# Shaping a minibinder against LAMTOR5

A tyrosine sits just past the end of a helix on the target, the metazoan Ragulator complex protein LAMTOR5 homolog. It marks one end of a site formed by that helix, a neighbouring strand and the leucines between them.

Target sequence: MEKDLESHVDDVMSEHGVVGVMCTDDQGLSLIAKGTANPATAGFVQNLAESARKLYPDSEQQPVICLESDACNLLIKSQNKVTIAVHKVPS

Starting minibinder, 69 residues: LKFKLEVPYILKNGNPVYLTIVPDEKTGGFEARMTDEKGNDASDEMEVSEKLLEELFKHAKEAAEAILN

A model of the two together, with the target as the first chain:
């Protein structure tokens, strides 16, 4: 059975090392923001995801984009016109 | 700000390659590499326009500064 979007976000928030989750629509507006995710940053997430999508102009698959830093990693995946960004502490 | 952007890409033959972009503090720009799963150079498997590389770096830097800093 499929879970709704908010239930899926709560499952992701429960994963080890996850400190924030944000979902945006295809307009760059925040749909859900939990933990360290700031809804005001949704545009930055969408801009990066859209630029990366240009690497796959004729593919419907959406890879997991990883933006790493010393303090935190940002994992971004788009599916069904929803973009999910996960804030995760490096292990 | 130190960061690393990594974007996987699947070649037509089904093999993955990985685009990585990091800031280059010496020039104020960035370094981009294309590697296979083992880390070997794969830059001759696919060309990415300089315009797209610059766009990716710009957006990665903005996101890193706003979200990861």
């Amino acid at each position: 059975m499929e879970k709704d979007l908010e239930s899926h976000v709560d499952d992701v928030m429960s994963e080890h090392g996850v400190v924030g989750v944000m979902c945006t629509d295809d307009q760059g507006l925040s749909l859900i923001a939990k933990g360290t995710a700031n809804p005001a940053t949704a545009g930055f997430v969408q801009n990066l995801a859209e630029s990366a999508r240009k690497l796959y102009p004729d593919s419907e698959q959406q890879p997991v984009i990883c933006l790493e830093s010393d303090a935190c990693n940002l994992l971004i995946k788009s599916q069904n016109k929803v973009t999910i960004a996960v804030h995760k502490v490096p292990s | 700000l130190k960061f690393k952007l990594e974007v996987p890409y699947i070649l037509k033959n089904g093999n993955p390659v990985y685009l990585t972009i990091v800031p280059d503090e010496k020039t104020g720009g960035f370094e981009a590499r294309m590697t296979d799963e083992k880390g070997n150079d794969a830059s001759d498997e696919m060309e990415v326009s300089e315009k797209l590389l610059e766009e990716l770096f710009k957006h990665a830097k903005e996101a890193a500064e706003a979200i990861l800093n």

The binder's first strand pairs with the backbone of target Cys66 and Glu68, while its helix lies along target Phe44 to Leu55. All structures and binding outcomes here come from prediction, and none has been measured. Each mutant is made from the working design, meaning the best so far, and compared with it.

## The paired strand and its surroundings

The first mutant changes binder leucine 5 to aspartate, at a strand position that rests against target Leu48 and Leu67. Predicted binding is far weaker. The aspartate finds no stable contact, the binder shifts, and backbone hydrogen bonds to target Cys66 and Glu68 disappear. Burying a charge between leucines is probably too costly for the strand to stay put.

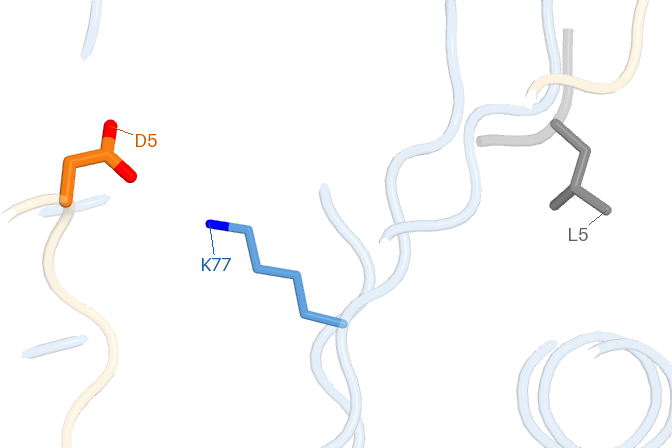
Leucine 5 to aspartate near target Lys77, with the old binder overlaid on the new pose, the old side chain gray, the new one orange and the target blue. In every panel, a dashed line is a polar contact in that particular model; some don't hold up in repeat predictions, and the text doesn't count them.

Methionine 46 to tryptophan enlarges a binder loop residue that touches target Leu55. The mutation is predicted to be tolerated, without gain, so methionine stays. Tryptophan meets the same leucine, suggesting that the loop has room for a ring but little more to offer it.

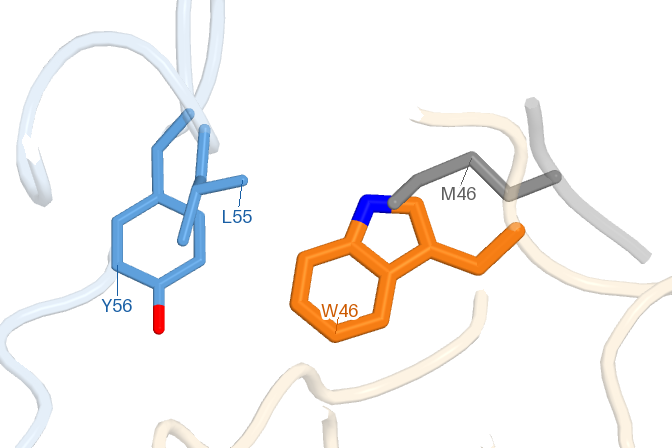
Methionine 46 to tryptophan, with target Leu55 and Tyr56.

Back on the binder strand, leucine 5 to glycine removes the side chain lying against target Leu48 and Leu67. The modelled interface deteriorates sharply. Glycine only grazes target Cys66 and Leu67, and binder Val7 and Leu19 lose target Leu55. Since this happens without any added charge, the leucine's nonpolar bulk seems important in itself, though glycine may also loosen the strand.

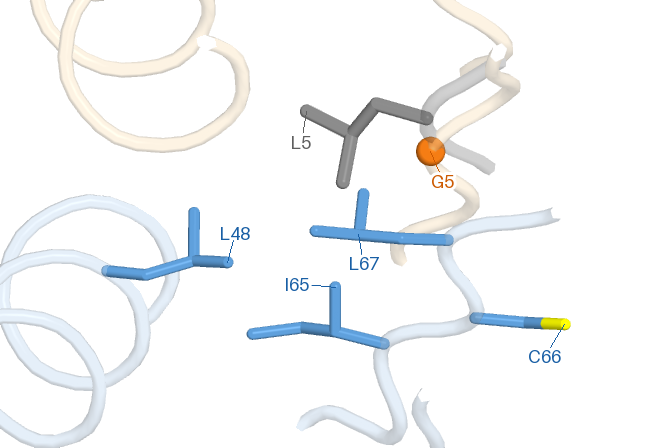
Leucine 5 to glycine, with target Leu48, Ile65, Cys66 and Leu67.

Further along, valine 7 to serine replaces a binder residue nestled among target Ala52, Leu55, Tyr56 and Ile65. Predicted binding is weaker. The serine residue makes hydrogen bonds with target Tyr56 and the backbone of Val64, but binder Leu5 loses both its leucine partners. The polar bonds apparently do not repay the lost hydrophobic packing.

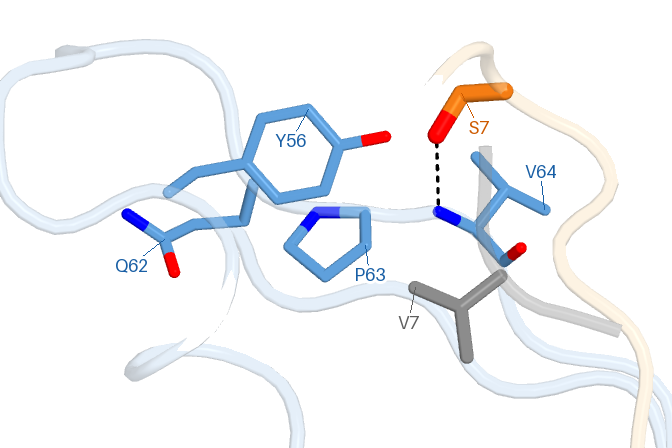
Valine 7 to serine, with the old binder overlaid on the new pose beside target Tyr56, Gln62, Pro63 and Val64.

## Around target Leu67

In the binder helix, alanine 60 to tyrosine puts a large ring where a methyl group just brushes target Leu48 and Leu67. This is predicted to be damaging. Tyrosine reaches target Leu67, but binder Phe3 loses that residue and binder Leu5 loses target Leu48. The ring probably crowds neighbours that already cover the patch.

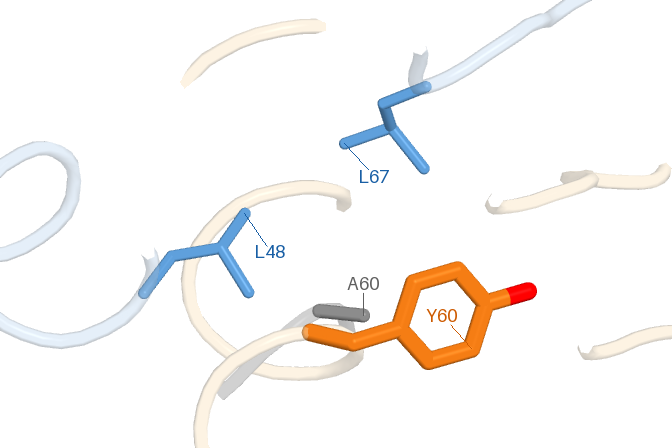
Alanine 60 to tyrosine, with target Leu48 and Leu67.

At the end of the binder helix, leucine 68 to phenylalanine alters a contact with target Leu67, Ser69, Cys72 and Leu74. Predicted binding is about the same, and leucine is retained. The ring keeps all those partners, although binder Ile67 loses target Leu74 and His87. Either large hydrophobic side chain seems able to fill this spot.

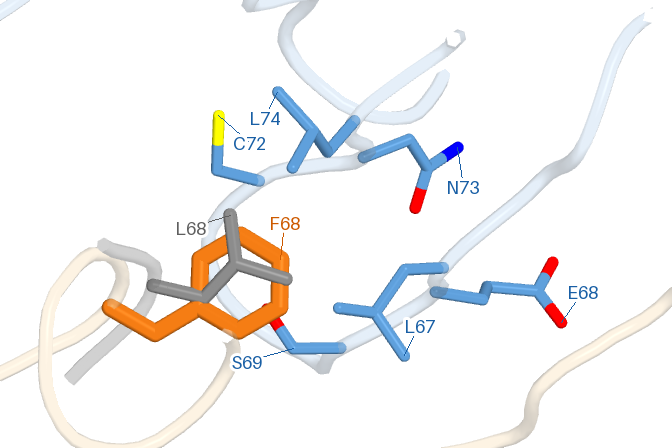
Leucine 68 to phenylalanine, with target residues including Leu67, Ser69, Cys72 and Leu74.

Phenylalanine 3 to leucine trims a binder strand residue that leans on target Leu67. The modelled interface deteriorates. Leucine still reaches that partner, but binder Val7 loses its packing with target Tyr56, as does binder Glu55 with target Lys54. A broad ring may seat the strand better, though the local contact does not explain the difference.

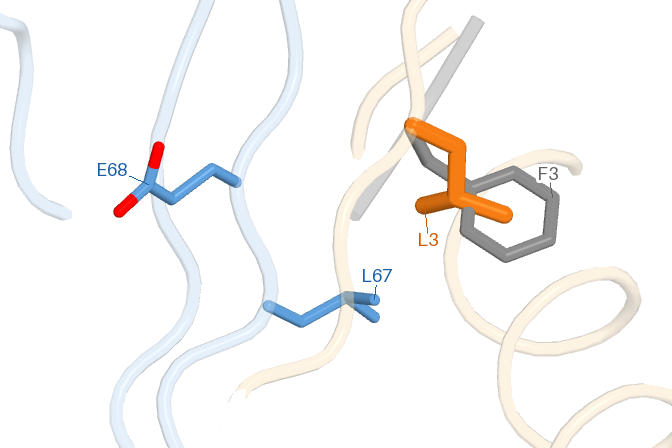
Phenylalanine 3 to leucine, with target Leu67 and Glu68.

The next mutant takes binder alanine 64 to histidine, at a helix position in marginal contact with target Leu67. It is predicted to be tolerated, with no advantage, and is not kept. Histidine merely skims target Leu67 and Ser69, so its extra atoms probably add little buried surface.

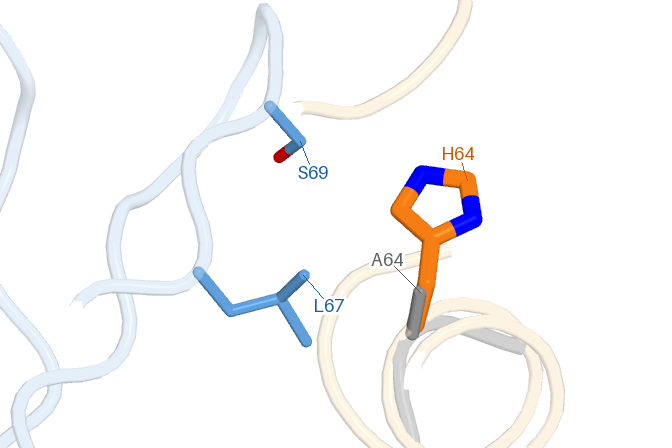
Alanine 64 to histidine, with target Leu67 and Ser69.

## The two ends of the site

Lysine 2 to leucine removes a charge near the binder's amino terminus, at the fringe of target Glu68 and Ser69. Predicted binding is essentially unchanged, so lysine stays. Leucine is just as loosely engaged, as would be expected of a peripheral position.

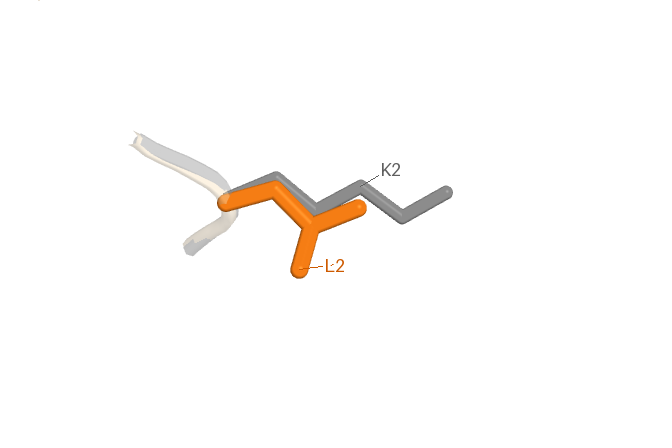
Lysine 2 to leucine, with no target residue near enough to draw.

Across the site, valine 48 to tryptophan enlarges a binder loop residue resting on target Leu55. The modelled interface holds level, and the mutation is left behind. Tryptophan keeps the contact and adds a hydrogen bond to that leucine's backbone, while binder Glu55 stops packing against target Lys54. The gain and loss may offset each other.

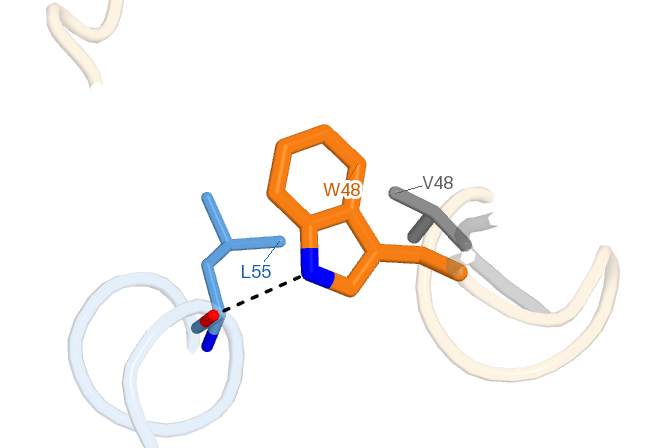
Valine 48 to tryptophan, with target Leu55.

Tyrosine 9 to histidine changes the binder strand residue that lies against target Tyr56. Predicted binding is much weaker. Histidine makes only a glancing contact with target Gln61, and the backbone of binder Pro8 loses its hydrogen bond to target Tyr56. Binder Leu5 and Val7 also lose contacts, suggesting that the smaller, more polar ring cannot anchor this end of the strand.

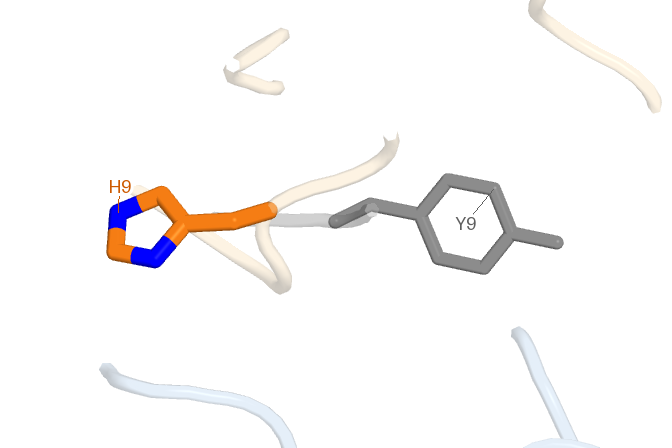
Tyrosine 9 to histidine, with the old binder overlaid on the new pose and no target residue near enough to draw.

Valine 48 to isoleucine adds a single carbon to the binder loop where it meets target Leu55. This is predicted to be tolerated but no better, leaving the starting sequence as the working design. Isoleucine touches the same leucine. As with tryptophan, extra bulk seems unnecessary for a contact that valine already makes.

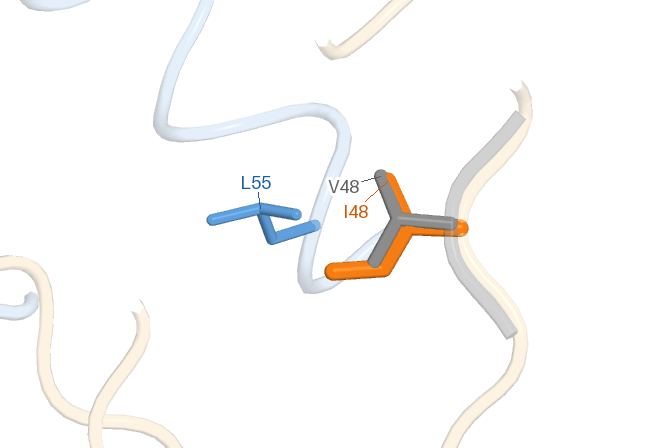
Valine 48 to isoleucine, with target Leu55.

## Polar contacts on strand and helix

Lysine 4 to arginine alters a binder strand residue that lies against target Glu68 and pairs with its backbone. Predicted binding is stronger, and this mutant becomes the working design. Arginine keeps the backbone bond and adds a salt bridge to the glutamate, probably because its longer, flat-tipped side chain meets the carboxylate more readily.

The far end of the strand also resettles. Binder Tyr9 gains target Ala52 and Ser59, while binder Val7 loses target Leu55 and Tyr56, so the salt bridge may be only part of the explanation.

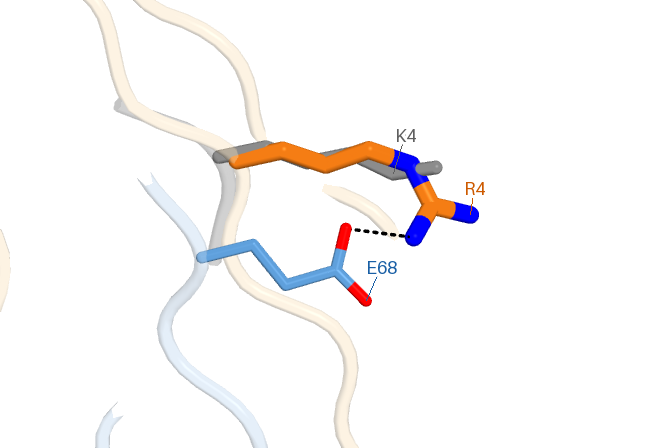
Lysine 4 to arginine, with target Glu68.

In the binder helix, histidine 59 to aspartate replaces a residue that touches target Asn47 and hydrogen bonds to its backbone and to target Ser51. The modelled interface deteriorates. Aspartate still bonds to Ser51 and touches target Asn47 and Leu48, but the bond to the backbone is gone. A likely reason is that histidine can donate a hydrogen to a backbone carbonyl, which a carboxylate cannot.

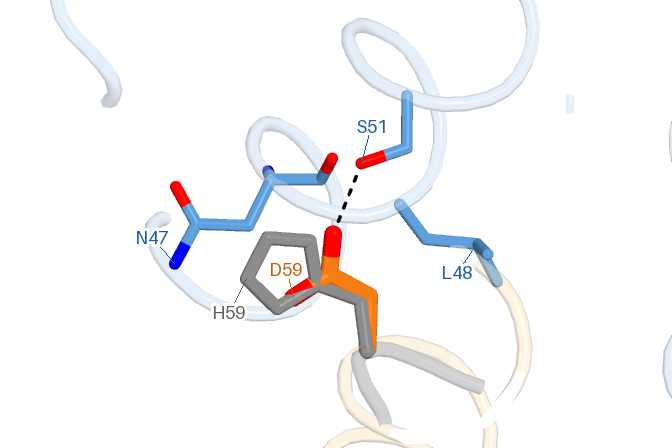
Histidine 59 to aspartate, with target Asn47, Leu48 and Ser51.

Arginine 4 to asparagine puts a short, neutral side chain where the binder has both a backbone bond and a salt bridge to target Glu68. The mutation is predicted to be damaging, so arginine stays. Only the backbone bond survives, and binder Tyr9 loses target Ala52. Taken with lysine, this suggests that positive charge helps most when it has the reach and shape to engage the glutamate.

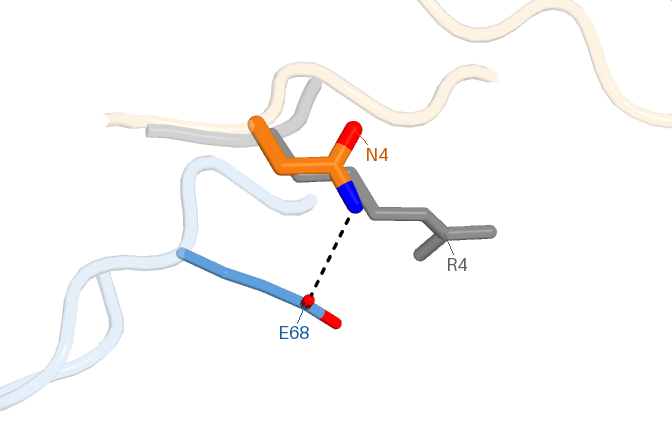
Arginine 4 to asparagine, with target Glu68.

## Packing against target Leu67 and Leu55

Phenylalanine 3 to tryptophan widens the binder ring that covers target Leu67. The modelled interface improves, and Trp3 joins Arg4 in the working design. Tryptophan keeps the same partner, while binder Ala64 now settles onto it too and binder Arg4 packs against target Glu68. The tip of the binder helix gives up some contact with target Leu74 and His87. The order of leucine, phenylalanine and tryptophan suggests that a broader aromatic surface seats this region better.

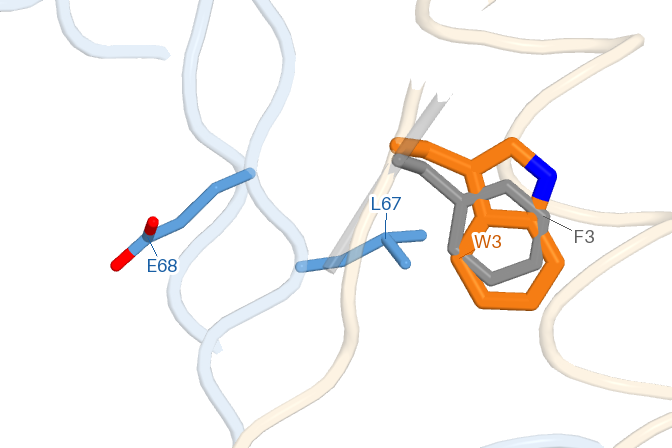
Phenylalanine 3 to tryptophan, with target Leu67 and Glu68.

Leucine 52 to isoleucine moves the branch point of a binder helix side chain touching target Lys54 and Leu55. Predicted binding is weaker. Both contacts persist, so they do not explain the result, but binder Val7 loses target Pro63 and Ile65, and binder Tyr9 loses its bond to target Ala52. Branching nearer the backbone may disturb how the binder's helix and strand fit together.

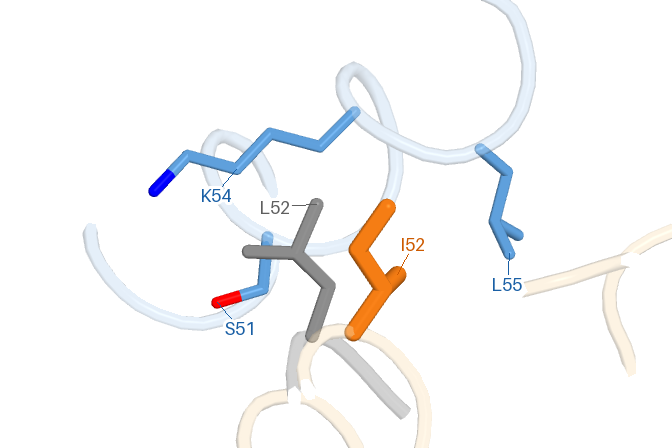
Leucine 52 to isoleucine, with target Ser51, Lys54 and Leu55.

Leucine 68 to valine shortens the binder residue that now rests on target Leu67, Ser69 and Cys72. This is predicted to be severely damaging. Valine loses those partners and only brushes target Ala71. Because leucine and phenylalanine both reach this patch, valine is probably too short, and it is also less suited to a helix.

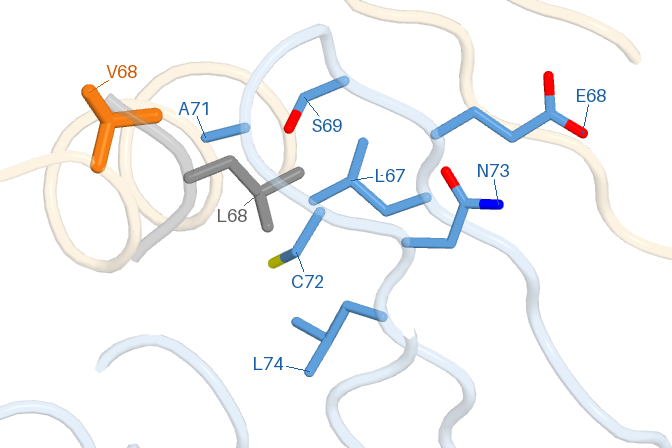
Leucine 68 to valine, with target residues including Leu67, Ser69, Ala71 and Cys72.

## The interface as a whole

The best design carries lysine 4 to arginine and phenylalanine 3 to tryptophan. Its predicted binding is stronger than that of the starting design, and its interface is modelled with confidence.

Final sequence: LKWRLEVPYILKNGNPVYLTIVPDEKTGGFEARMTDEKGNDASDEMEVSEKLLEELFKHAKEAAEAILN

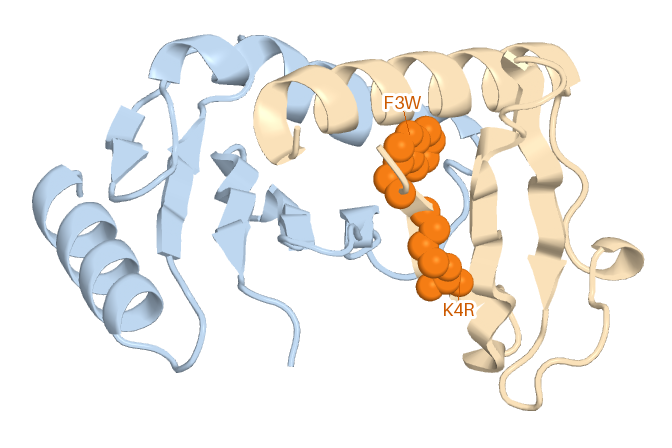
The final complex, with the target pale blue, the binder pale orange and the changed side chains, Trp3 and Arg4, as orange spheres.

The predictions favor a binder strand paired with target Cys66 and Glu68, with hydrophobic cover over target Leu48 and Leu67. On the binder, that means a broad aromatic at position 3, leucine at 5, and leucine or phenylalanine at 68. Toward target Tyr56, they favor a nonpolar valine at binder position 7 and tyrosine at 9, with leucine at 52 against target Leu55. The preferred polar partners are binder Arg4 for target Glu68, and binder His59 for target Asn47 and Ser51.

The modelled interface suffers from charge or a missing side chain at binder position 5, smaller polar residues at 7 and 9, and shorter side chains at 3, 4 and 68. Isoleucine at 52, aspartate at 59 and a bulky ring at 60 are also worth avoiding. Binder positions 2, 46, 48 and 64 accept the substitutions tried, but show no predicted gain from them.